The target was UPF0102 protein F6J87_02595 from Spirulina.

Target sequence: MNTKKTQDYWVGQAGEQAVSQWLQARGWQIRHHRWRCRGGELDLIATQGQQLVFVEVKTRRAFNWDERGLLSITPTKQQRLWRAAETFLAHFPQYQNWPCRFDLALVSYRGTVASNPTPEQAAAQFVVKDYIEGILS

Starting nanobody, numbered sequentially along the chain: DVQLQASGGGSVQAGGSLRLSCVASQNNIKDMVLGWYRQVPGSQRERVALIDSLGDELAGSVEGRFTISRDNAKNSIYLQMNNLKPEDSAVYYCRAFYKGIYWGQGTQVTVSS

Predicted structure:
């Protein structure tokens, strides 16, 4: 068992699931969740038509909401995202000529997150507050 | 757009060395993920090396034999290929990932027995 708190794990996972559902409702196909490579991780990878998107998900309690702080991504994190995306494209050459971009999804939640929440419970607690296209362009 | 110019290919005997160079049109290569790919006829391009501000990575098949390096002042990356084998024969491409994917033209490397 890892050393991370169980609550933080479920919050992160539920936030990503909320974004996945939000994207699917808007016609996106979710291709990967938490795709990992040496040096980085991509939270969500989705396609619509011939558009590829890498979505970074930030999930925070509604009480602690600080949108200006949430909009920033450190230079080191930006480099890790670029490396991960390049490595993804190396592994999936069918996308190598597709337009691609990074998006940011900001998710807020309220209440105590249960272990293994149902999709209905997660949908009630987690809200995609903002979705910003092209954050690393 | 990023324009890339690759050079340094050629023919060499097995066990020999070659150095490939790739010059970028923009002076901000430190912000890019740069790499070398190779392709034999009938196959997909495969990555052999990458370099960025976090360091470098080599494909397992070339680790210990190839080295990738970057010279920001010359807007260039290099692939030093030592102890070349016939299976290293391919067209080599440089690639930049910087708000999109940009490819250089290929340079042929031929390694004979």
């Amino acid at each position: 068992m890892n050393t991370k708190k169980t609550q933080d794990y479920w919050v992160g996972q539920a936030g990503e699931q909320a974004v996945s559902q939000w994207l699917q409702a808007r016609g996106w196909q979710i291709r990967h969740h938490r795709w990992r490579c040496r040096g980085g991780e991509l939270d969500l990878i989705a396609t619509q038509g011939q558009q590829l998107v890498f979505v970074e998900v930030k999930t925070r309690r509604a009480f602690n909401w600080d949108e200006r702080g949430l909009l920033s991504i450190t230079p080191t994190k930006q480099q890790r995202l670029w490396r991960a995306a390049e490595t993804f494209l190396a592994h999936f050459p069918q996308y190598q000529n597709w337009p691609c971009r990074f998006d940011l999804a900001l998710v807020s939640y309220r209440g105590t997150v249960a272990s293994n929440p149902t999709p209905e419970q997660a949908a009630a607690q987690f809200v995609v507050k903002d979705y910003i296209e092209g954050i690393l362009s | 757009d990023v324009q890339l110019q690759a050079s340094g290919g050629g023919s060499v005997q097995a066990g020999g060395s070659l150095r490939l160079s790739c010059v970028a049109s923009q002076n901000n290569i430190k912000d890019m993920v740069l790499g070398w790919y190779r392709q034999v006829p009938g196959s997909q391009r495969e990555r052999v090396a990458l370099i960025d501000s976090l360091g470098d990575e080599l494909a397992g098949s070339v680790e210990g034999r190839f080295t990738i390096s970057r010279d920001n002042a010359k807007n260039s990356i290099y692939l030093q290929m030592n102890n070349l084998k016939p299976e290293d024969s391919a067209v080599y491409y440089c690639r930049a990932f910087y708000k999109g994917i940009y490819w250089g033209q290929g340079t042929q490397v031929t390694v004979s027995s």

All structures and binding effects described here, however plausible, were computed rather than measured.

## Candidate 1: position 56

With threonine in place of Asp56, predicted binding was better than for the starting design. Both side chains, in the binder's CDR2 loop, only grazed the target's Arg83, so the local contacts did not explain the gain. Farther away, the binder's Phe97 picked up packing against the target's Phe102, and its Tyr98 against the target's Trp82. Thr56 was carried forward.

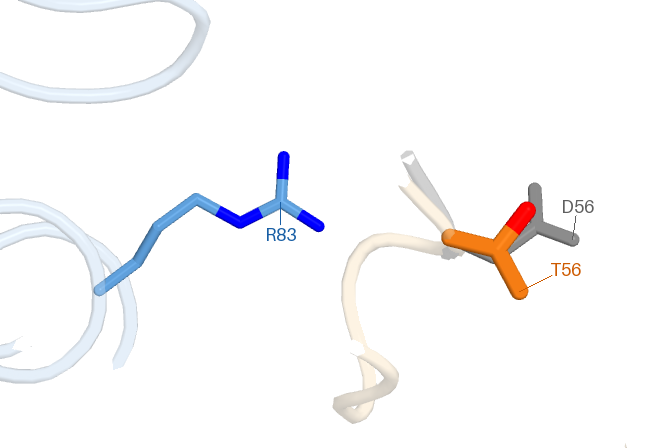
Threonine in place of Asp56 near the target's Arg83, with the old side chain in gray, the new in orange and target residues in blue. Each close-up shows one of several predicted models, with close polar atoms joined by dashes; a bond that most other predictions lack is treated as absent in the text.

## Candidate 2: position 97

Isoleucine in place of Phe97, in CDR3, was computed to destabilize binding relative to the best design so far. The phenyl ring had lain against the target's Trp82, Ala85, Glu86, Leu89, Cys100 and Phe102, whereas isoleucine reached only Trp82 and Glu86. A shorter, branched side chain probably covered this largely hydrophobic patch less well. Phe97 stayed.

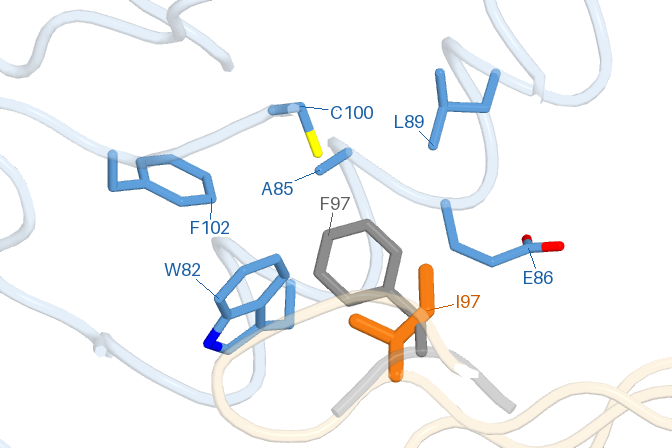
Isoleucine in place of Phe97, with the target's Trp82, Ala85, Glu86, Leu89, Cys100 and Phe102.

## Candidate 3: positions 31, 54 and 98

The model indicated that tyrosine in place of Asp31, with glycines in place of Leu54 and Tyr98, strengthened the interface. Tyr31, in CDR1, only brushed the target's Gln79. Gly54 gave up leucine's packing on the target's Gln79, Arg80 and Arg83, and Gly98 hardly touched its Trp82.

Meanwhile, the binder's Asp52 gained packing and Ser53 a backbone hydrogen bond with that same Gln79. Removing bulk may have let CDR2 settle differently, but no single substitution could be credited. All three were kept.

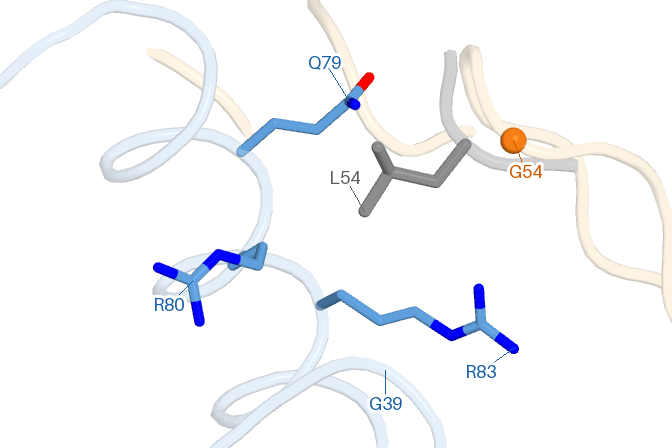
Glycine in place of Leu54, with the target's Gln79, Arg80 and Arg83.

## Candidate 4: position 101

Proline in place of Ile101, in CDR3, gave far worse predicted binding than the best design so far. Both residues packed against the target's Trp82 and Cys100, so the contacts offered little explanation. Proline restricts the backbone and lacks an amide hydrogen, which may have suited this loop poorly. Ile101 was retained.

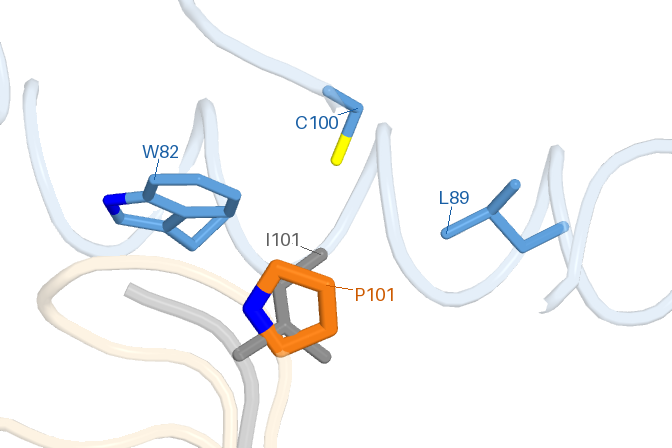
Proline in place of Ile101, with the target's Trp82, Leu89 and Cys100.

## Candidate 5: position 95

Tyrosine in place of Arg95 was predicted to be strongly destabilizing for binding. This CDR3 arginine had hydrogen-bonded to the target's Gln96, while tyrosine bonded to and packed against its Glu86. The binder's Asp52 and Ser53 also lost their recently gained contacts with the target's Gln79. A rigid, neutral ring was probably a poor replacement for a long, positive side chain near that glutamate. Arg95 stayed.

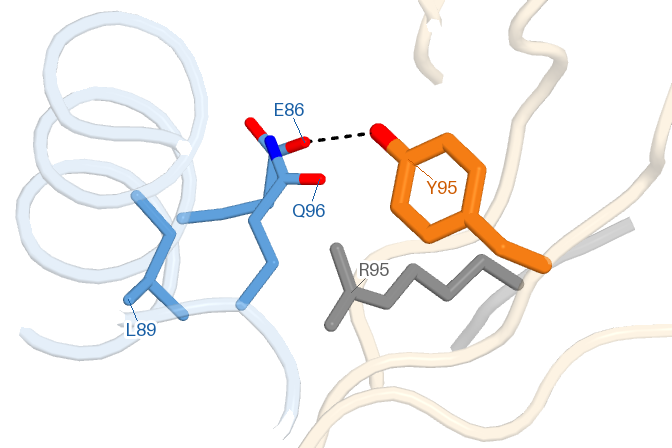
Tyrosine in place of Arg95, with the target's Glu86, Leu89 and Gln96.

## Candidate 6: position 100

In the model, serine in place of Gly100 left the interface about as strong as before. Glycine, in CDR3, had scarcely reached the target's Trp82, and serine made no lasting contact. Elsewhere, the binder's Arg47 gained packing on the target's Thr87 and Ala90 while CDR2 lost some contacts. A small side chain seemed tolerable but added nothing, and Gly100 remained.

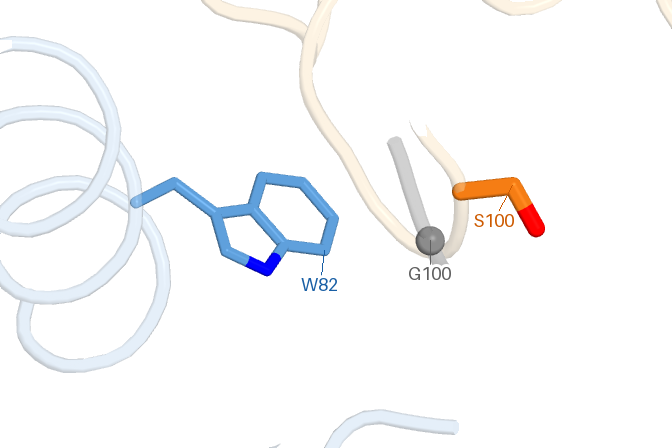
Serine in place of Gly100, with the target's Trp82.

## Candidate 7: position 98

With tryptophan in place of Gly98, predicted binding surpassed the best design so far. Where glycine had only skimmed the target's Trp82, the broad indole ring rested against Pro75, Gln78, Gln79 and Trp82 on the target's helical surface. The binder's Lys30, Tyr31 and Met32 also gained backbone hydrogen bonds with the target's Gln79. The ring likely filled unused space and helped seat CDR1. Trp98 was carried forward.

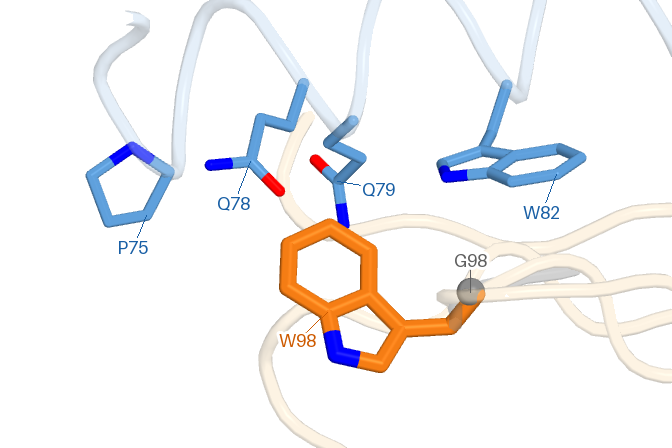
Tryptophan in place of Gly98, with the target's Pro75, Gln78, Gln79 and Trp82.

## Candidate 8: position 97

The computed verdict on leucine in place of Phe97 was a large destabilization of binding. Leucine touched the target's Trp82 and Glu86, just as phenylalanine now did, so no lost partner accounted for the drop. A flat aromatic ring may have fitted beside the target's tryptophan better than an aliphatic chain. Phe97 was retained.

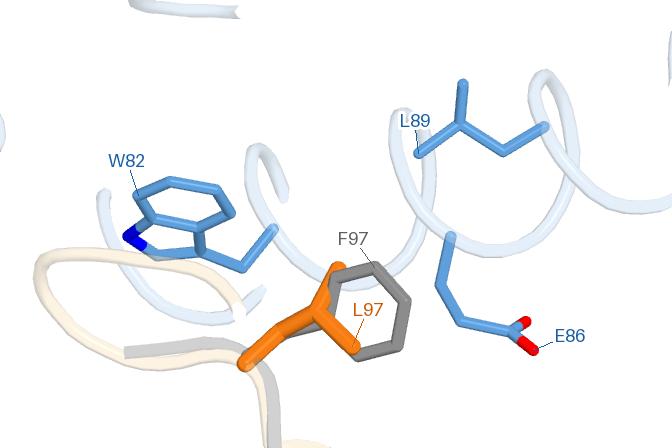
Leucine in place of Phe97, with the target's Trp82, Glu86 and Leu89.

## Candidate 9: positions 97, 98 and 101

Leucine in place of Phe97, tyrosine in place of Trp98 and proline in place of Ile101 together weakened the modelled interface. Leu97 added contacts with the target's Ala85 and Leu89, but Tyr98 held none steadily, and Pro101 moved from the target's Trp82 to its Asn97 and Trp98. The binder's Lys30 and Tyr31 lost their backbone bonds to the target's Gln79. Blame could not be divided among the substitutions, and none was kept.

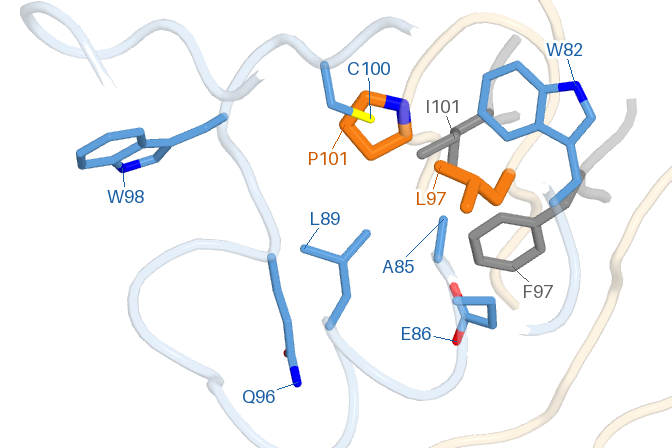
Leucine in place of Phe97 and proline in place of Ile101, with the target's Trp82, Ala85, Glu86, Leu89 and Trp98.

## Candidate 10: positions 54, 97 and 101

Leucines in place of Gly54 and Phe97, with proline in place of Ile101, were predicted to bind worse than the best design so far. Leu54 packed against the target's Gln79 and Arg80, Leu97 again extended to its Ala85 and Leu89, and Pro101 shifted to its Asn97. Again, the binder's Lys30 and Tyr31 lost their bonds to the target's Gln79, suggesting that new packing came at the expense of CDR1. The set was dropped.

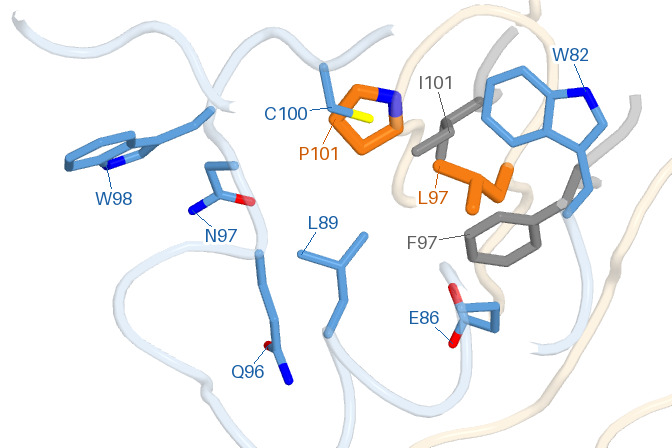
Leucine in place of Phe97 and proline in place of Ile101, with the target's Trp82, Glu86, Leu89 and Asn97.

## Candidate 11: position 101

Proline in place of Ile101, now tried alone alongside the binder's Trp98, was computed to destabilize binding. It traded the target's Trp82 for Leu89 and Cys100. The binder's Tyr31 and Met32 lost their backbone bonds to the target's Gln79, and its Trp98 slipped off the target's Pro75. As before, a constrained CDR3 backbone was a plausible cause. Ile101 stayed.

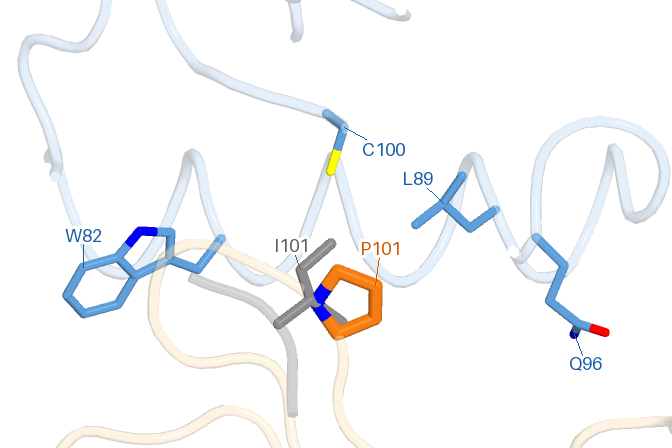
Proline in place of Ile101, with the target's Trp82, Leu89, Gln96 and Cys100.

## Candidate 12: position 100

According to the model, proline in place of Gly100 greatly weakened the interface. Glycine had only lightly touched the target's Trp82 and Leu136, and the variant could not be placed reliably on the target. Since serine had been tolerated earlier, the likely difficulty was proline's restriction of the backbone. Gly100 was retained.

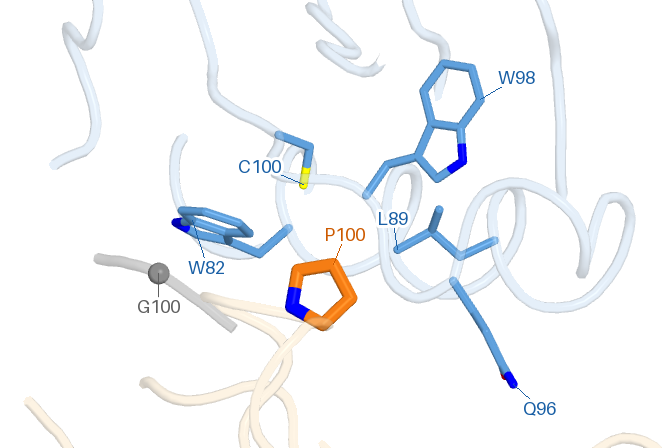
Proline in place of Gly100, laid onto the earlier design's pose, with the target's Trp82, Leu89, Gln96, Trp98 and Cys100.

## Candidate 13: positions 50, 52 and 97

Glutamine in place of Leu50, glutamate in place of Asp52 and leucine in place of Phe97 gave far worse predicted binding than the best design so far. No trustworthy binding arrangement emerged. In CDR2, Leu50 had packed against the target's Arg83 and Glu86, and Asp52 had formed a salt bridge with that arginine. Added polarity or length might have disturbed this fit, but Leu97 had already been very costly alone. None was kept.

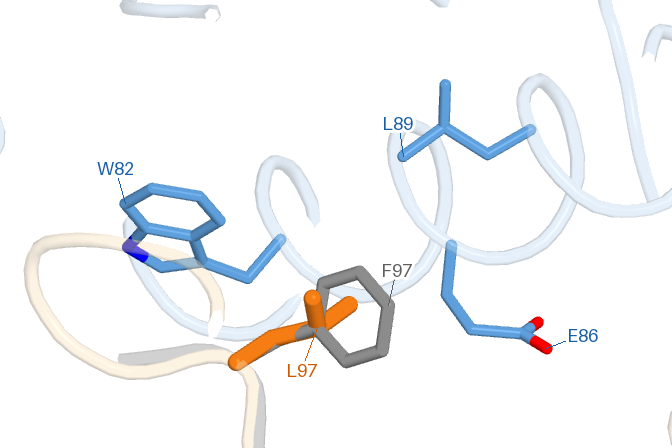
Leucine in place of Phe97, laid onto the earlier design's pose, with the target's Trp82, Glu86 and Leu89.

## Candidate 14: positions 50, 95 and 97

Phenylalanine in place of Leu50, tyrosine in place of Arg95 and tryptophan in place of Phe97 were together predicted to be severely destabilizing for binding. The model left the binder's placement uncertain. Leu50 and Phe97 had both packed against the target's Glu86, so larger rings may have crowded it, while Arg95 had bonded to the backbone of its Gln96. Tyr95 had also fared badly alone, leaving the individual effects unresolved. The set was discarded.

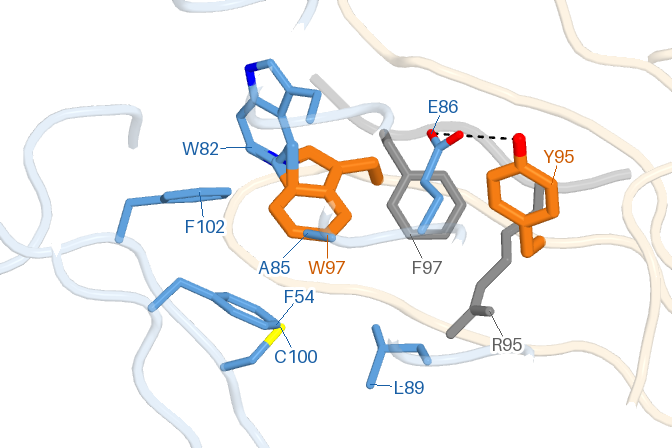
Tryptophan in place of Phe97 and tyrosine in place of Arg95, with the target's Trp82, Ala85, Glu86, Leu89 and Phe102.

## Candidate 15: position 54

The model showed leucine in place of Gly54 sharply weakening the interface. Unlike glycine, leucine packed against the target's Gln79 and Arg80. However, the binder's Lys30 and Met32 lost their backbone bonds to that glutamine, and its Tyr31 left the target's Pro75. Hydrophobic bulk at this polar spot seemed to unseat CDR1, although the contacts did not explain why the loss exceeded that of candidate 10. Gly54 stayed.

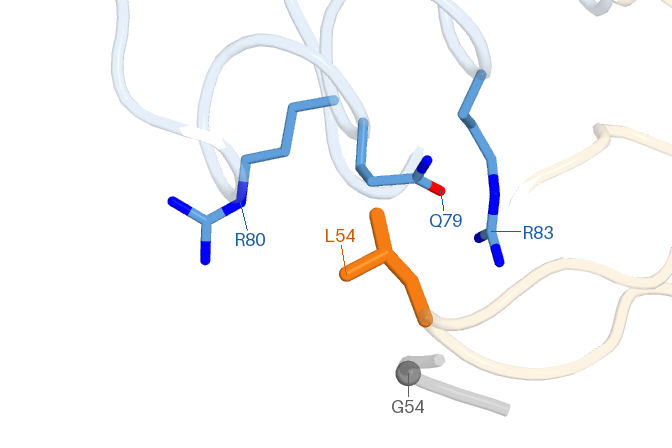
Leucine in place of Gly54, with the target's Gln79, Arg80 and Arg83.

## Candidate 16: position 30

With arginine in place of Lys30, predicted binding was about equal to that of the best design so far. Both CDR1 residues hydrogen-bonded to the target's Gln79 through the backbone, which probably made the choice of positive side chain unimportant. Lys30 remained.

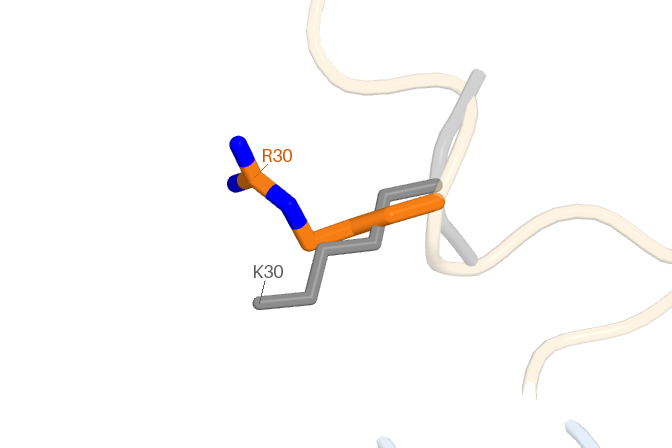
Arginine in place of Lys30, with no target residue close enough to be drawn.

## Candidate 17: positions 29, 54 and 98

Valine in place of Ile29, glutamate in place of Gly54 and tyrosine in place of Trp98 were computed to be roughly neutral for binding. Neither residue at position 29, in CDR1, held a steady contact. Tyr98 only grazed the target's Trp82, and CDR1 lost bonds to its Gln79, but Glu54 formed a salt bridge with its Arg80. That charge pairing may have offset the losses, though it was never tested alone. The best design so far was unchanged.

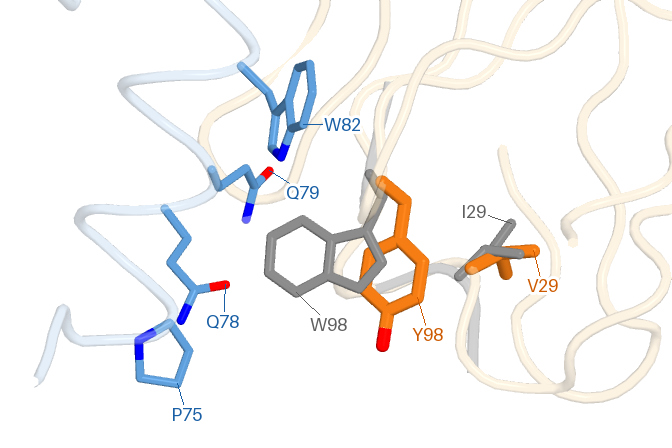
Tyrosine in place of Trp98 and valine in place of Ile29, with the target's Pro75, Gln78, Gln79 and Trp82.

## Candidate 18: position 97

In the model, glycine in place of Phe97 weakened the interface drastically. The ring that had rested against the target's Trp82 and Glu86 was gone, and no dependable pose was found. Glycine probably left a gap and loosened CDR3. Phe97 was retained.

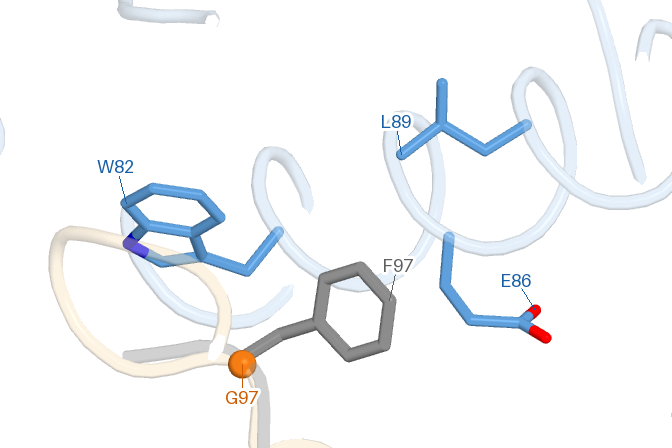
Glycine in place of Phe97, laid onto the earlier design's pose, with the target's Trp82, Glu86 and Leu89.

## What the predictions favored

Candidate 7 was the best overall, with a confidently modelled interface and far better predicted binding than the starting nanobody. It carried tyrosine in place of Asp31, glycine in place of Leu54, threonine in place of Asp56 and tryptophan in place of Tyr98.

Final sequence: DVQLQASGGGSVQAGGSLRLSCVASQNNIKYMVLGWYRQVPGSQRERVALIDSGGTELAGSVEGRFTISRDNAKNSIYLQMNNLKPEDSAVYYCRAFWKGIYWGQGTQVTVSS

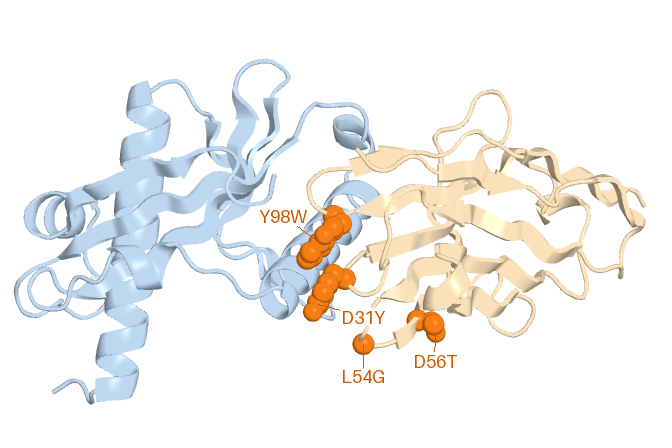
The whole final complex, with the target in pale blue, the binder in pale orange and side chains that differ from the start as orange spheres.

The predictions favored hydrophobic cover around the target's Trp82: phenylalanine at binder position 97, isoleucine at 101 and tryptophan at 98, which also reached the target's Pro75, Gln78 and Gln79. That glutamine engaged the backbone of binder residues 30 to 32, along with Ser53.

Polar partners completed the modelled interface. The binder's Asp52 and Glu57 paired with the target's Arg83, its Arg47 and Tyr37 with the target's Glu86, and its Arg95 with the backbone of the target's Gln96. Binder position 54 suited glycine, and possibly glutamate facing the target's Arg80.

In the binder, the predictions argued against smaller, nonaromatic residues at 97, proline at 100 or 101, tyrosine at 95 and leucine at 54. Extra packing was not enough in itself, and candidates that gained it while losing CDR1's hold on the target's Gln79 were generally expected to bind more weakly.